User: A tryptophan on a surface helix is the landmark of this site on riboflavin synthase from Gemmatimonadota. I have an 80-residue minibinder against it and want to know which mutations improve it.
Target sequence: MFTGIIEAQGRIETMEDRERLRVLRIETPAGFTTDVSVGDSVAVDGACLTAVDVGPAQFTVEAIRQTLDRTVAGQYEKGTVVNLEKAMVLGHRLDGHIVQGHVDGMGELIRILDDGDAWRLHFHIPESIHRGTILHGSITLNGVSLTVNGLEDPRHLEVGIIPHTWAHTNLSRLAPGDPVNVEGDLIGKYVARWMAGRDLPPTS
Starting binder sequence: SSVLELLREMIDLLEEAIEELKNSKHGNEGNILMLESILKAVKDMYDYYKENPEDIDEDDYNLIKDMKEHIKEMVEKLRQ

Predicted starting complex, target first:
């Protein structure tokens, strides 16, 4: 489980393709890996991956084909900046919303509007995720928990980014046309699954 | 407990949380609107099963039970 509050930004240091997976070594700020052990889960741009090697300022994960196909990880290059969050531990404060770290698909940034005090980002997201998205609810983009400020059928999403989030996540590095990992709200997913079982129209 | 009972409990929990936020100096309009949107969805599910009691099955029960647990966690976070 994760919160969608980014703890650090990492950088893809090396990538190695193997037959059924890609090995990603991720450089981290000092101190990030202090409480990370082999076997622990780390969200990388919101995708929950298992650490298979851990050093003082880096860790290694393995991304299987499905992960590479469903997430922005398939497009990583050396030097790509990624959002990092360690899995929640008992007693840890929940400041965002409940995030599983299971990326549902990719969205595309359409435009950025600088609003002086914040940035408004407009995305197209998959219709299946859009149907389960609640206006003023939560959504996760590249592992960042955000409030849904706008929702227009069938694929349009607007979120607002405050200066702290802009400065501390890779959202500020996006350009129009860039993909992002999207995880829909957990409550919205339950409602969407329930409606699909009844062949009912979405409530969003 | 039946699906209707689970949904009723979720409705009660959400209505109580919304009222608390509306009366709190720490209330957030965004959180109130989010809870109201979820409440509407849960009420629609309740009305559906009230009119279609024969559609209740084990998959529905498990889905709604899981949904209730996550709503409880969300509400507890908002009360802090």
């Amino acid at each position: 489980m994760f919160t969608g509050i980014i703890e650090a930004q990492g950088r893809i240091e090396t990538m190695e393709d193997r037959e059924r997976l890609r090995v990603l070594r991720i450089e981290t700020p000092a101190g990030f890996t202090t409480d990370v052990s082999v076997g622990d889960s780390v969200a990388v741009d919101g995708a929950c991956l298992t650490a298979v090697d851990v050093g003082p300022a880096q860790f290694t994960v393995e991304a299987i084909r499905q992960t590479l196909d469903r997430t922005v990880a398939g497009q990583y290059e050396k030097g790509t900046v990624v959002n990092l969050e360690k899995a929640m531990v008992l007693g840890h404060r929940l400041d965002g919303h409940i995030v599983q770290g299971h990326v549902d698909g990719m969205g595309e940034l359409i435009r950025i509007l600088d609003d002086g005090d914040a940035w408004r980002l407009h995305f197209h997201i998959p219709e299946s995720i859009h149907r389960g998205t609640i206006l003023h609810g939560s959504i996760t983009l590249n592992g960042v928990s955000l409030t849904v400020n706008g929702l227009e059928d069938p694929r349009h999403l607007e979120v607002g980014i405050i200066p702290h989030t802009w400065a501390h996540t890779n959202l500020s590095r996006l350009a129009p046309g860039d993909p992002v990992n999207v995880e829909g709200d957990l409550i919205g997913k339950y409602v969407a699954r329930w409606m699909a079982g009844r062949d009912l129209p979405p409530t969003s | 407990s039946s699906v209707l009972e689970l949904l009723r409990e979720m409705i009660d929990l959400l209505e109580e949380a919304i009222e608390e936020l509306k009366n709190s100096k720490h209330g957030n309009e965004g959180n109130i609107l989010m809870l109201e949107s979820i409440l509407k969805a849960v009420k629609d599910m309740y009305d559906y099963y009230k009119e279609n009691p024969e559609d209740i099955d084990e998959d529905d029960y498990n889905l709604i039970k899981d949904m209730k647990e996550h709503i409880k966690e969300m509400v507890e976070k908002l009360r802090q």
What holds the two together at the outset?

Advisor: The landmark is target Trp194. Binder Met45, Tyr48 and Tyr49 on helix 2 and Leu63 on helix 3 pack against it, while Asp60 forms a salt bridge with target Arg198. Elsewhere, Leu33 covers target His136 and Ile38 covers target Ile187. All of this is computational: complexes are modelled, and binding is judged from how those predicted interfaces score, with nothing measured. Whether any of these designs really binds is unknown. The starting design is the first incumbent.

User: Does Ile38→Phe/Asp66→Asn/Glu73→Asp sacrifice binding strength?

Advisor: No, predicted strength is preserved, though not raised, so the incumbent stays. Ile38 packs on target Ile187; Phe38 keeps that contact and adds target Ile134 and Asp185. On helix 3, residue 66 rests on target Tyr190 as either Asp or Asn, and residue 73 goes from no steady contact to a faint one with target Ile98. Perhaps the wider aromatic contact adds little because isoleucine already fills the spot.

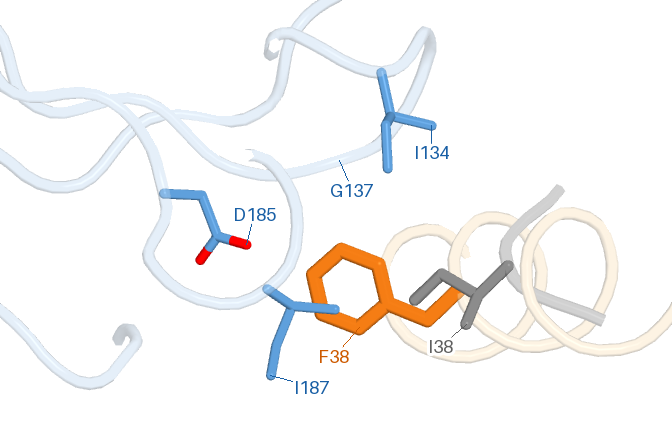
Ile38→Phe, with the old side chain in gray, the new one in orange and target residues Ile134, Gly137, Asp185 and Ile187 in blue. Here and below, any dashes link polar atoms that lie close in one sampled model; a bond that most other predictions lack is treated as absent in the text.

User: Is binding to the target enhanced by the Ser37→Asn/Leu63→Tyr/Met67→Gln variant?

Advisor: No, it is predicted to be diminished, and the incumbent stays. Ser37 only grazes target Ile134 and Leu135, but Leu63 packs on target Tyr190, Arg193 and Trp194, and Met67 also packs on Tyr190. The model can't place the new side chains reliably. Swapping greasy side chains for more polar ones on helix 3 may be the cost, but the three mutations can't be separated here.

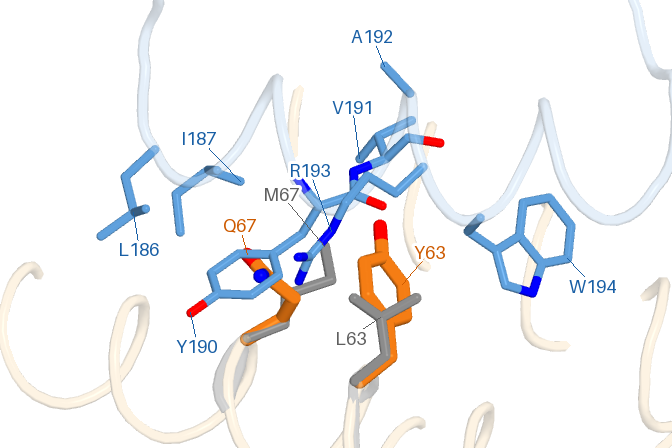
Leu63→Tyr and Met67→Gln, laid onto the earlier design's pose, near target residues Tyr190, Arg193 and Trp194.

User: How does Leu33→Asp/Leu63→Val/Ile71→Arg look for binding?

Advisor: Poor; binding is predicted to deteriorate, and the incumbent stays. Leu33 covers target His136, Leu63 sits among Tyr190, Arg193 and Trp194, and Ile71 meets Ile187. None of the replacements is placed with confidence. Two of them put a charge where a hydrophobic side chain had been, a likely penalty, though the share of each mutation is unknown.

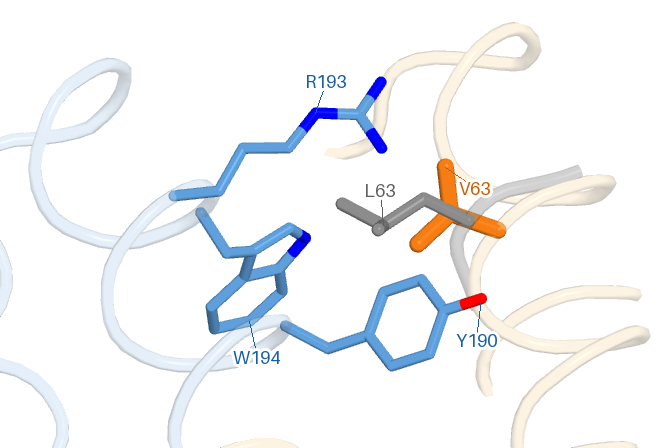
Leu63→Val beside target residues Tyr190, Arg193 and Trp194.

User: Good or bad for binding: Ile38→Leu, on its own?

Advisor: Neither good nor bad, by prediction; the incumbent stays. Ile38 packs on target Ile187, and the pose of Leu38 is uncertain, so the contacts can't explain the result. The two side chains are equally greasy and the same size, which may be why the swap matters so little.

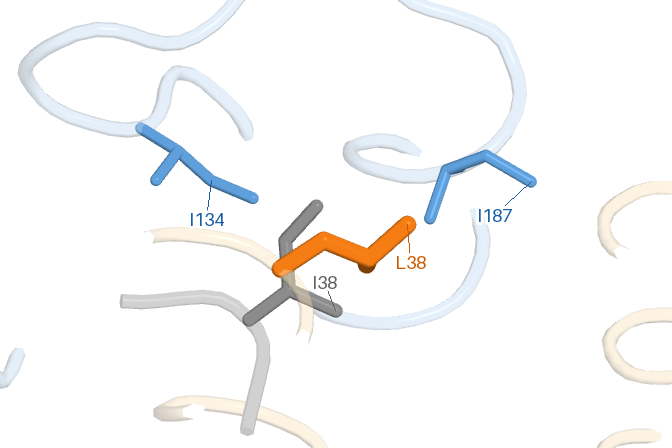
Ile38→Leu near target residues Ile134 and Ile187.

User: Is Ala41→Tyr expected to be affinity-enhancing or affinity-reducing?

Advisor: It is expected to be enhancing, and this variant becomes the incumbent. Ala41, on helix 2, just brushes target Val191; Tyr41 packs firmly on it. Two binder methionines also gain contacts, Met34 with target His136 and Met74 with target Ile187. As a single mutation, this is a clean test: a large aromatic side chain probably covers surface that alanine is too small to reach.

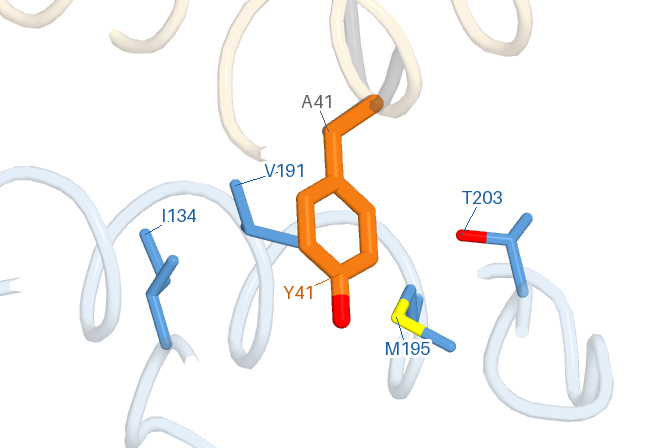
Ala41→Tyr with target residues Ile134, Val191, Met195 and Thr203.

User: With respect to the target, is the Leu33→Phe/Asp55→Trp variant predicted to be an improvement on the incumbent?

Advisor: No, it is predicted to be a large step backward, and the Tyr41 design stays. Leu33 packs on target His136, while Asp55, in the loop between helices 2 and 3, has no steady target contact. Neither new aromatic is placed confidently. Phe33 may be too bulky for leucine's place, but Trp55 could equally be at fault.

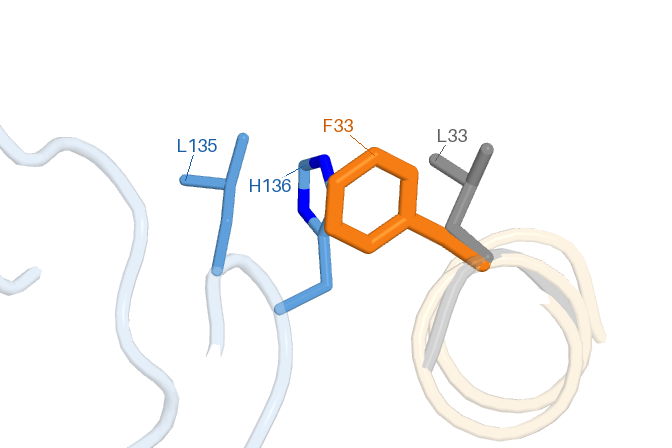
Leu33→Phe, laid onto the earlier design's pose, near target residues Leu135 and His136.

User: Does Leu33→Ala/Lys40→Arg/Gln80→Glu sacrifice binding strength?

Advisor: Yes, predicted strength is sacrificed, and the incumbent stays. Leu33's packing on target His136 shrinks to a graze with Ala33. Residue 40 has no steady contact before or after, and Glu80 loses a faint touch on target Arg93. Lys77, though unmutated, also loses its packing on target Leu94. The smaller side chain at 33 is a plausible contributor, not a proven one.

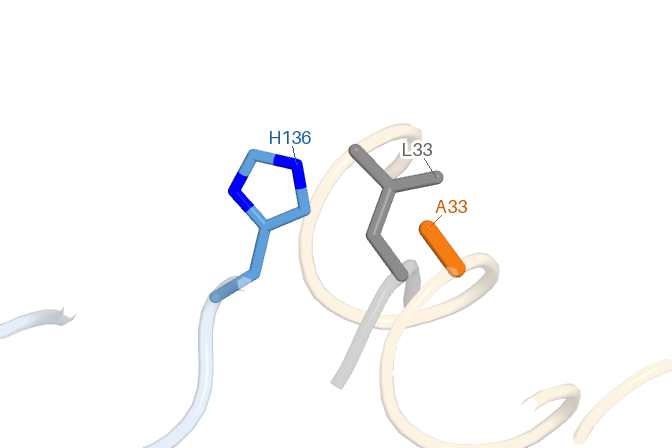
Leu33→Ala against target residue His136.

User: Is binding to the target enhanced by the Gly30→Asn/Lys77→Arg variant?

Advisor: Yes, it is predicted to be enhanced, and this variant is the new incumbent. Gly30, on helix 2, barely meets target His136; Asn30 packs on target Thr147. Lys77, on helix 3, gives up packing on Leu94 and Asp95 and hydrogen bonds to the backbone of Asp95 and Gly96, and Arg77 only skims Arg93 and Ile98. The visible gain is at Asn30, whose polar side chain suits a threonine, but the pair was tested together.

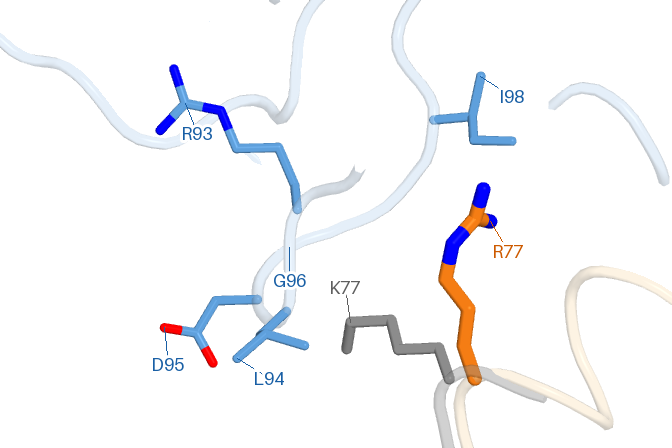
Lys77→Arg among target residues Arg93, Leu94, Asp95, Gly96 and Ile98.

User: How does Leu33→Gln/Tyr48→Phe look for binding?

Advisor: Poor; the prediction is weaker binding, so the incumbent stays. Gln33 still packs on target His136 and even adds a hydrogen bond to it. Phe48 keeps Tyr48's packing on Trp194 and Arg198, minus the hydroxyl. The listed contacts therefore don't explain the loss, and nothing shows which mutation causes it.

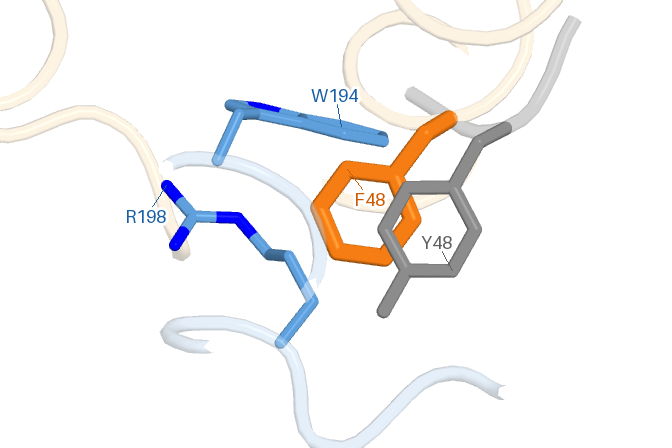
Tyr48→Phe against target residues Trp194 and Arg198.

User: Good or bad for binding: Asp66→Gly/Ile71→Val?

Advisor: Good, by prediction, and the incumbent changes again. The contacts give little clue why. Asp66 packs on target Tyr190, whereas Gly66 hardly reaches it; Val71 keeps Ile71's packing on target Ile187 with a slightly smaller greasy side chain. The benefit belongs to the pair, and its source is unclear.

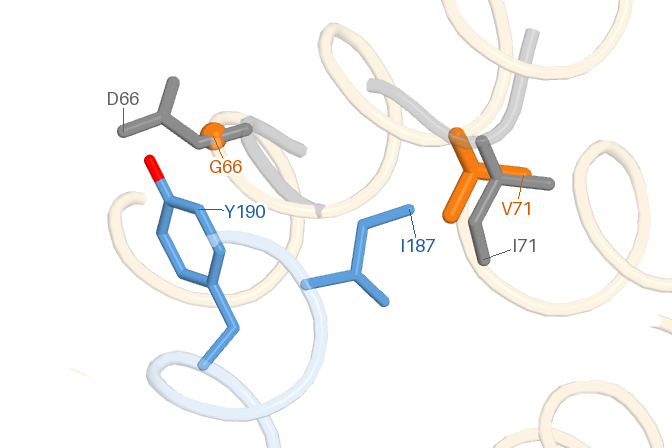
Asp66→Gly and Ile71→Val near target residues Ile187 and Tyr190.

User: Is Ser37→Asn/Met67→Leu/His70→Glu expected to be affinity-enhancing or affinity-reducing?

Advisor: It is expected to be enhancing, and this variant takes over as the incumbent. Asn37 retains Ser37's hydrogen bond to the backbone of target Leu135, and Leu67 retains Met67's packing on Tyr190. Glu70 still packs on Leu186 and Tyr190 but loses His70's hydrogen bond to Tyr190. Elsewhere, Tyr41 gains packing on target Thr203 while Val71 loses Ile187. The extra reach of Tyr41 may help, but no single mutation can be credited.

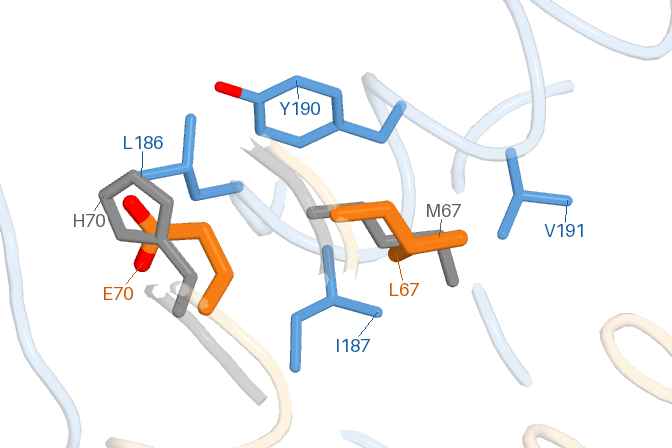
Met67→Leu and His70→Glu near target residues Leu186, Ile187, Tyr190 and Val191.

User: With respect to the target, would you let me know whether Met45→Gln is predicted to improve on the incumbent?

Advisor: No, it is predicted to be a large step backward, and the incumbent stays. Met45 packs on target Val191 and Trp194 from helix 2; Gln45 has no reliable pose. Since nothing else changes, the loss traces to this position. The likely reason is that a polar amide is a poor substitute for a greasy side chain against valine and tryptophan.

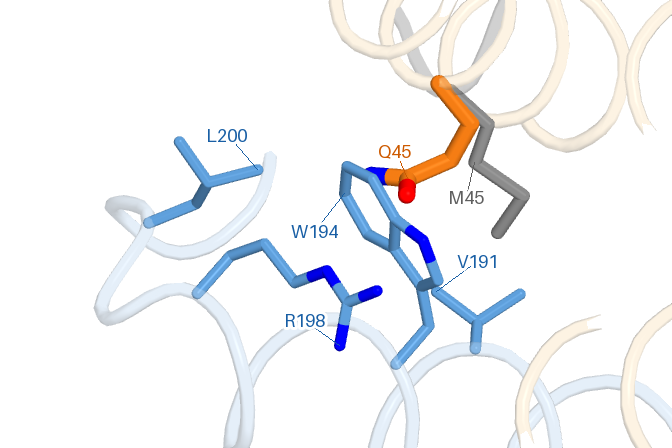
Met45→Gln, laid onto the earlier design's pose, with target residues Val191, Trp194, Arg198 and Leu200.

User: Does Asn37→Glu/Leu67→Ile/Arg77→Asn sacrifice binding strength?

Advisor: Yes, heavily, according to the prediction; the incumbent stays. Glu37 still packs on target Leu135 but loses Asn37's hydrogen bond to its backbone. Ile67 keeps its place on Tyr190. Asn77 holds Leu94 but drops Ile98, and Tyr41 loses Thr203. The missing hydrogen bond may contribute, but three mutations share the blame.

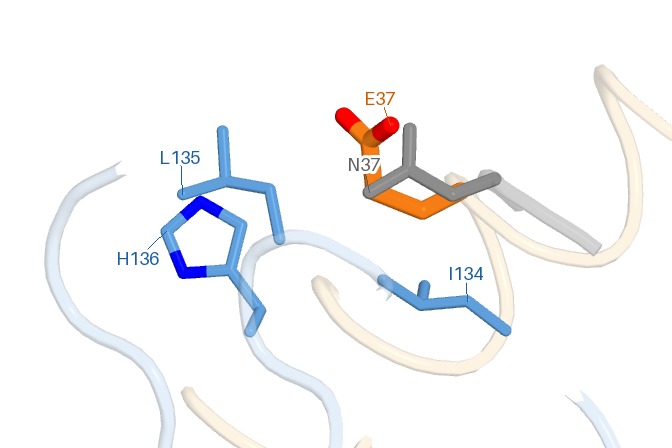
Asn37→Glu near target residues Ile134, Leu135 and His136.

User: Is binding to the target enhanced by the Asn30→His/Leu33→Met variant?

Advisor: No, it is predicted to be diminished, and the incumbent stays. Asn30 lightly touches target His136 and Thr147; His30 packs on Thr147 alone. Met33 covers His136 just as Leu33 does. With packing largely intact, the contacts don't account for the drop.

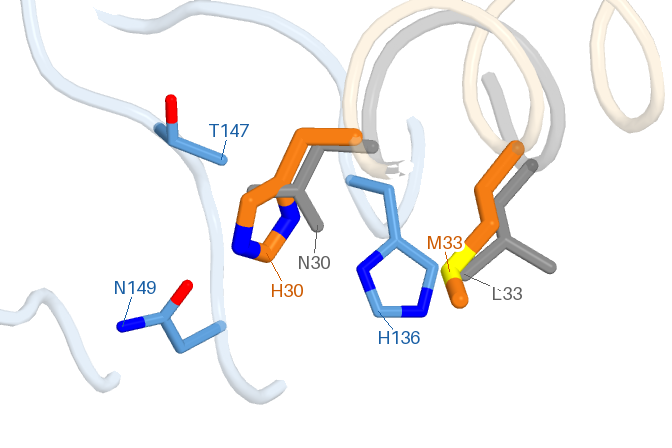
Asn30→His and Leu33→Met near target residues His136, Thr147 and Asn149.

User: How does Tyr41→Glu look for binding?

Advisor: Poor; binding is predicted to weaken, and the incumbent stays. Tyr41 now packs on target Val191, Met195 and Thr203 and hydrogen-bonds to the backbone of Thr203. Glu41 keeps only Val191. This single mutation probably fails because a smaller, charged side chain replaces a broad aromatic one on a largely greasy patch.

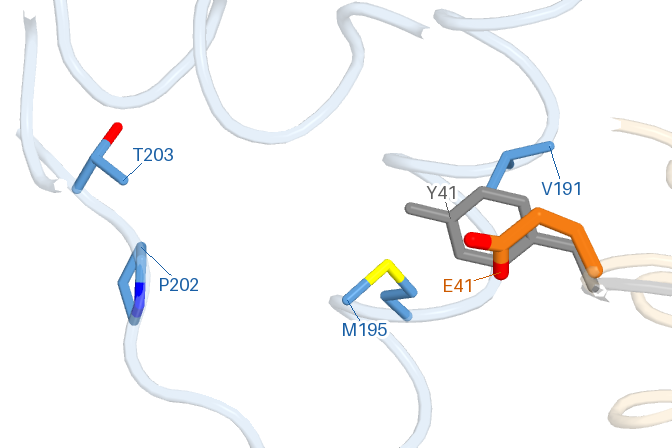
Tyr41→Glu among target residues Val191, Met195, Pro202 and Thr203.

User: Good or bad for binding: Glu70→Arg?

Advisor: Neither good nor bad, by prediction, and the incumbent stays. Glu70 and Arg70 both pack on target Leu186 and Tyr190. Reversing the charge changes little, which suggests that contact here depends more on the length of the side chain than on its sign.

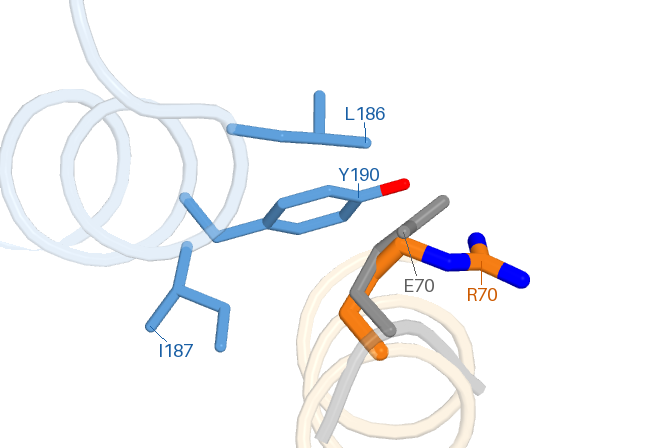
Glu70→Arg beside target residues Leu186, Ile187 and Tyr190.

User: Is Ile64→Met expected to be affinity-enhancing or affinity-reducing?

Advisor: It is expected to be neither, so the incumbent stays. Ile64, on helix 3, grazes target Trp194, and Met64 packs on it more fully. The added contact brings no predicted gain, perhaps because other binder side chains already cover that tryptophan well.

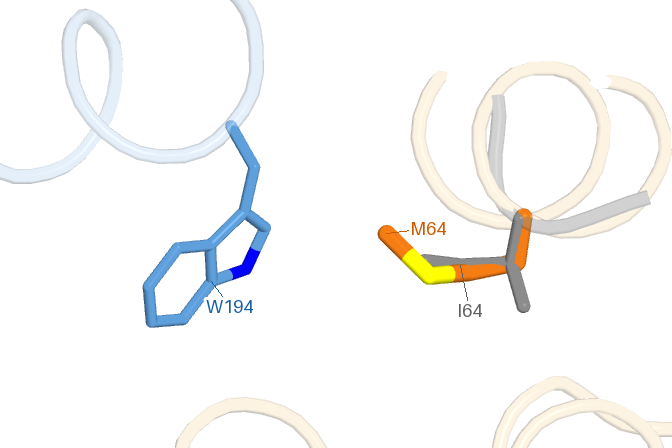
Ile64→Met against target residue Trp194.

User: Which design is best overall, and what does this target want from a binder?

Advisor: The best is the incumbent set by Ser37→Asn/Met67→Leu/His70→Glu, which also carries Ala41→Tyr, Gly30→Asn/Lys77→Arg and Asp66→Gly/Ile71→Val. It is predicted to be far better than the start, with a confidently modelled interface.
Final binder sequence: SSVLELLREMIDLLEEAIEELKNSKHGNENNILMLENILKYVKDMYDYYKENPEDIDEDDYNLIKGLKEEVKEMVERLRQ

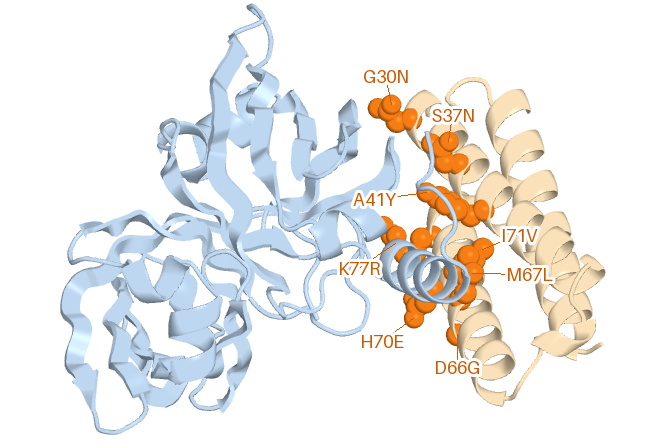
The whole final complex, with the target in pale blue, the binder in pale orange and the side chains that differ from the start as orange spheres.

The predictions favor a greasy, aromatic-rich face on helix 2 against the target helix carrying Val191 and Trp194. The firmest lessons come from single mutations: keep a large aromatic at 41, where tyrosine beats both alanine and glutamate, and keep methionine rather than glutamine at 45. Tyr48 and Tyr49 flank Trp194 and Arg198, and Asp60 pairs with Arg198; these contacts are worth keeping, though only Tyr48 was varied, and never alone.

Other advice is more tentative. Leucine at 33 looks best over His136, since variants with Asp, Phe, Ala, Gln or Met there all rank lower, but always with companion mutations. Leucine at 63 is similar: Tyr and Val appear only in weaker combinations. At 37, a small polar, uncharged side chain can hydrogen-bond to the backbone of Leu135; glutamate loses that bond in a much weaker variant. Near Tyr190 and Ile187, Leu67 and Val71 belong to successful combinations, while Gln67 and Arg71 appear in poorer ones.

Some positions are forgiving: 38 accepts Ile or Leu, 70 accepts Glu or Arg, and 64 accepts Ile or Met. Above all, avoid putting polar or charged side chains against Val191 and Trp194, and don't assume that an extra contact means stronger predicted binding.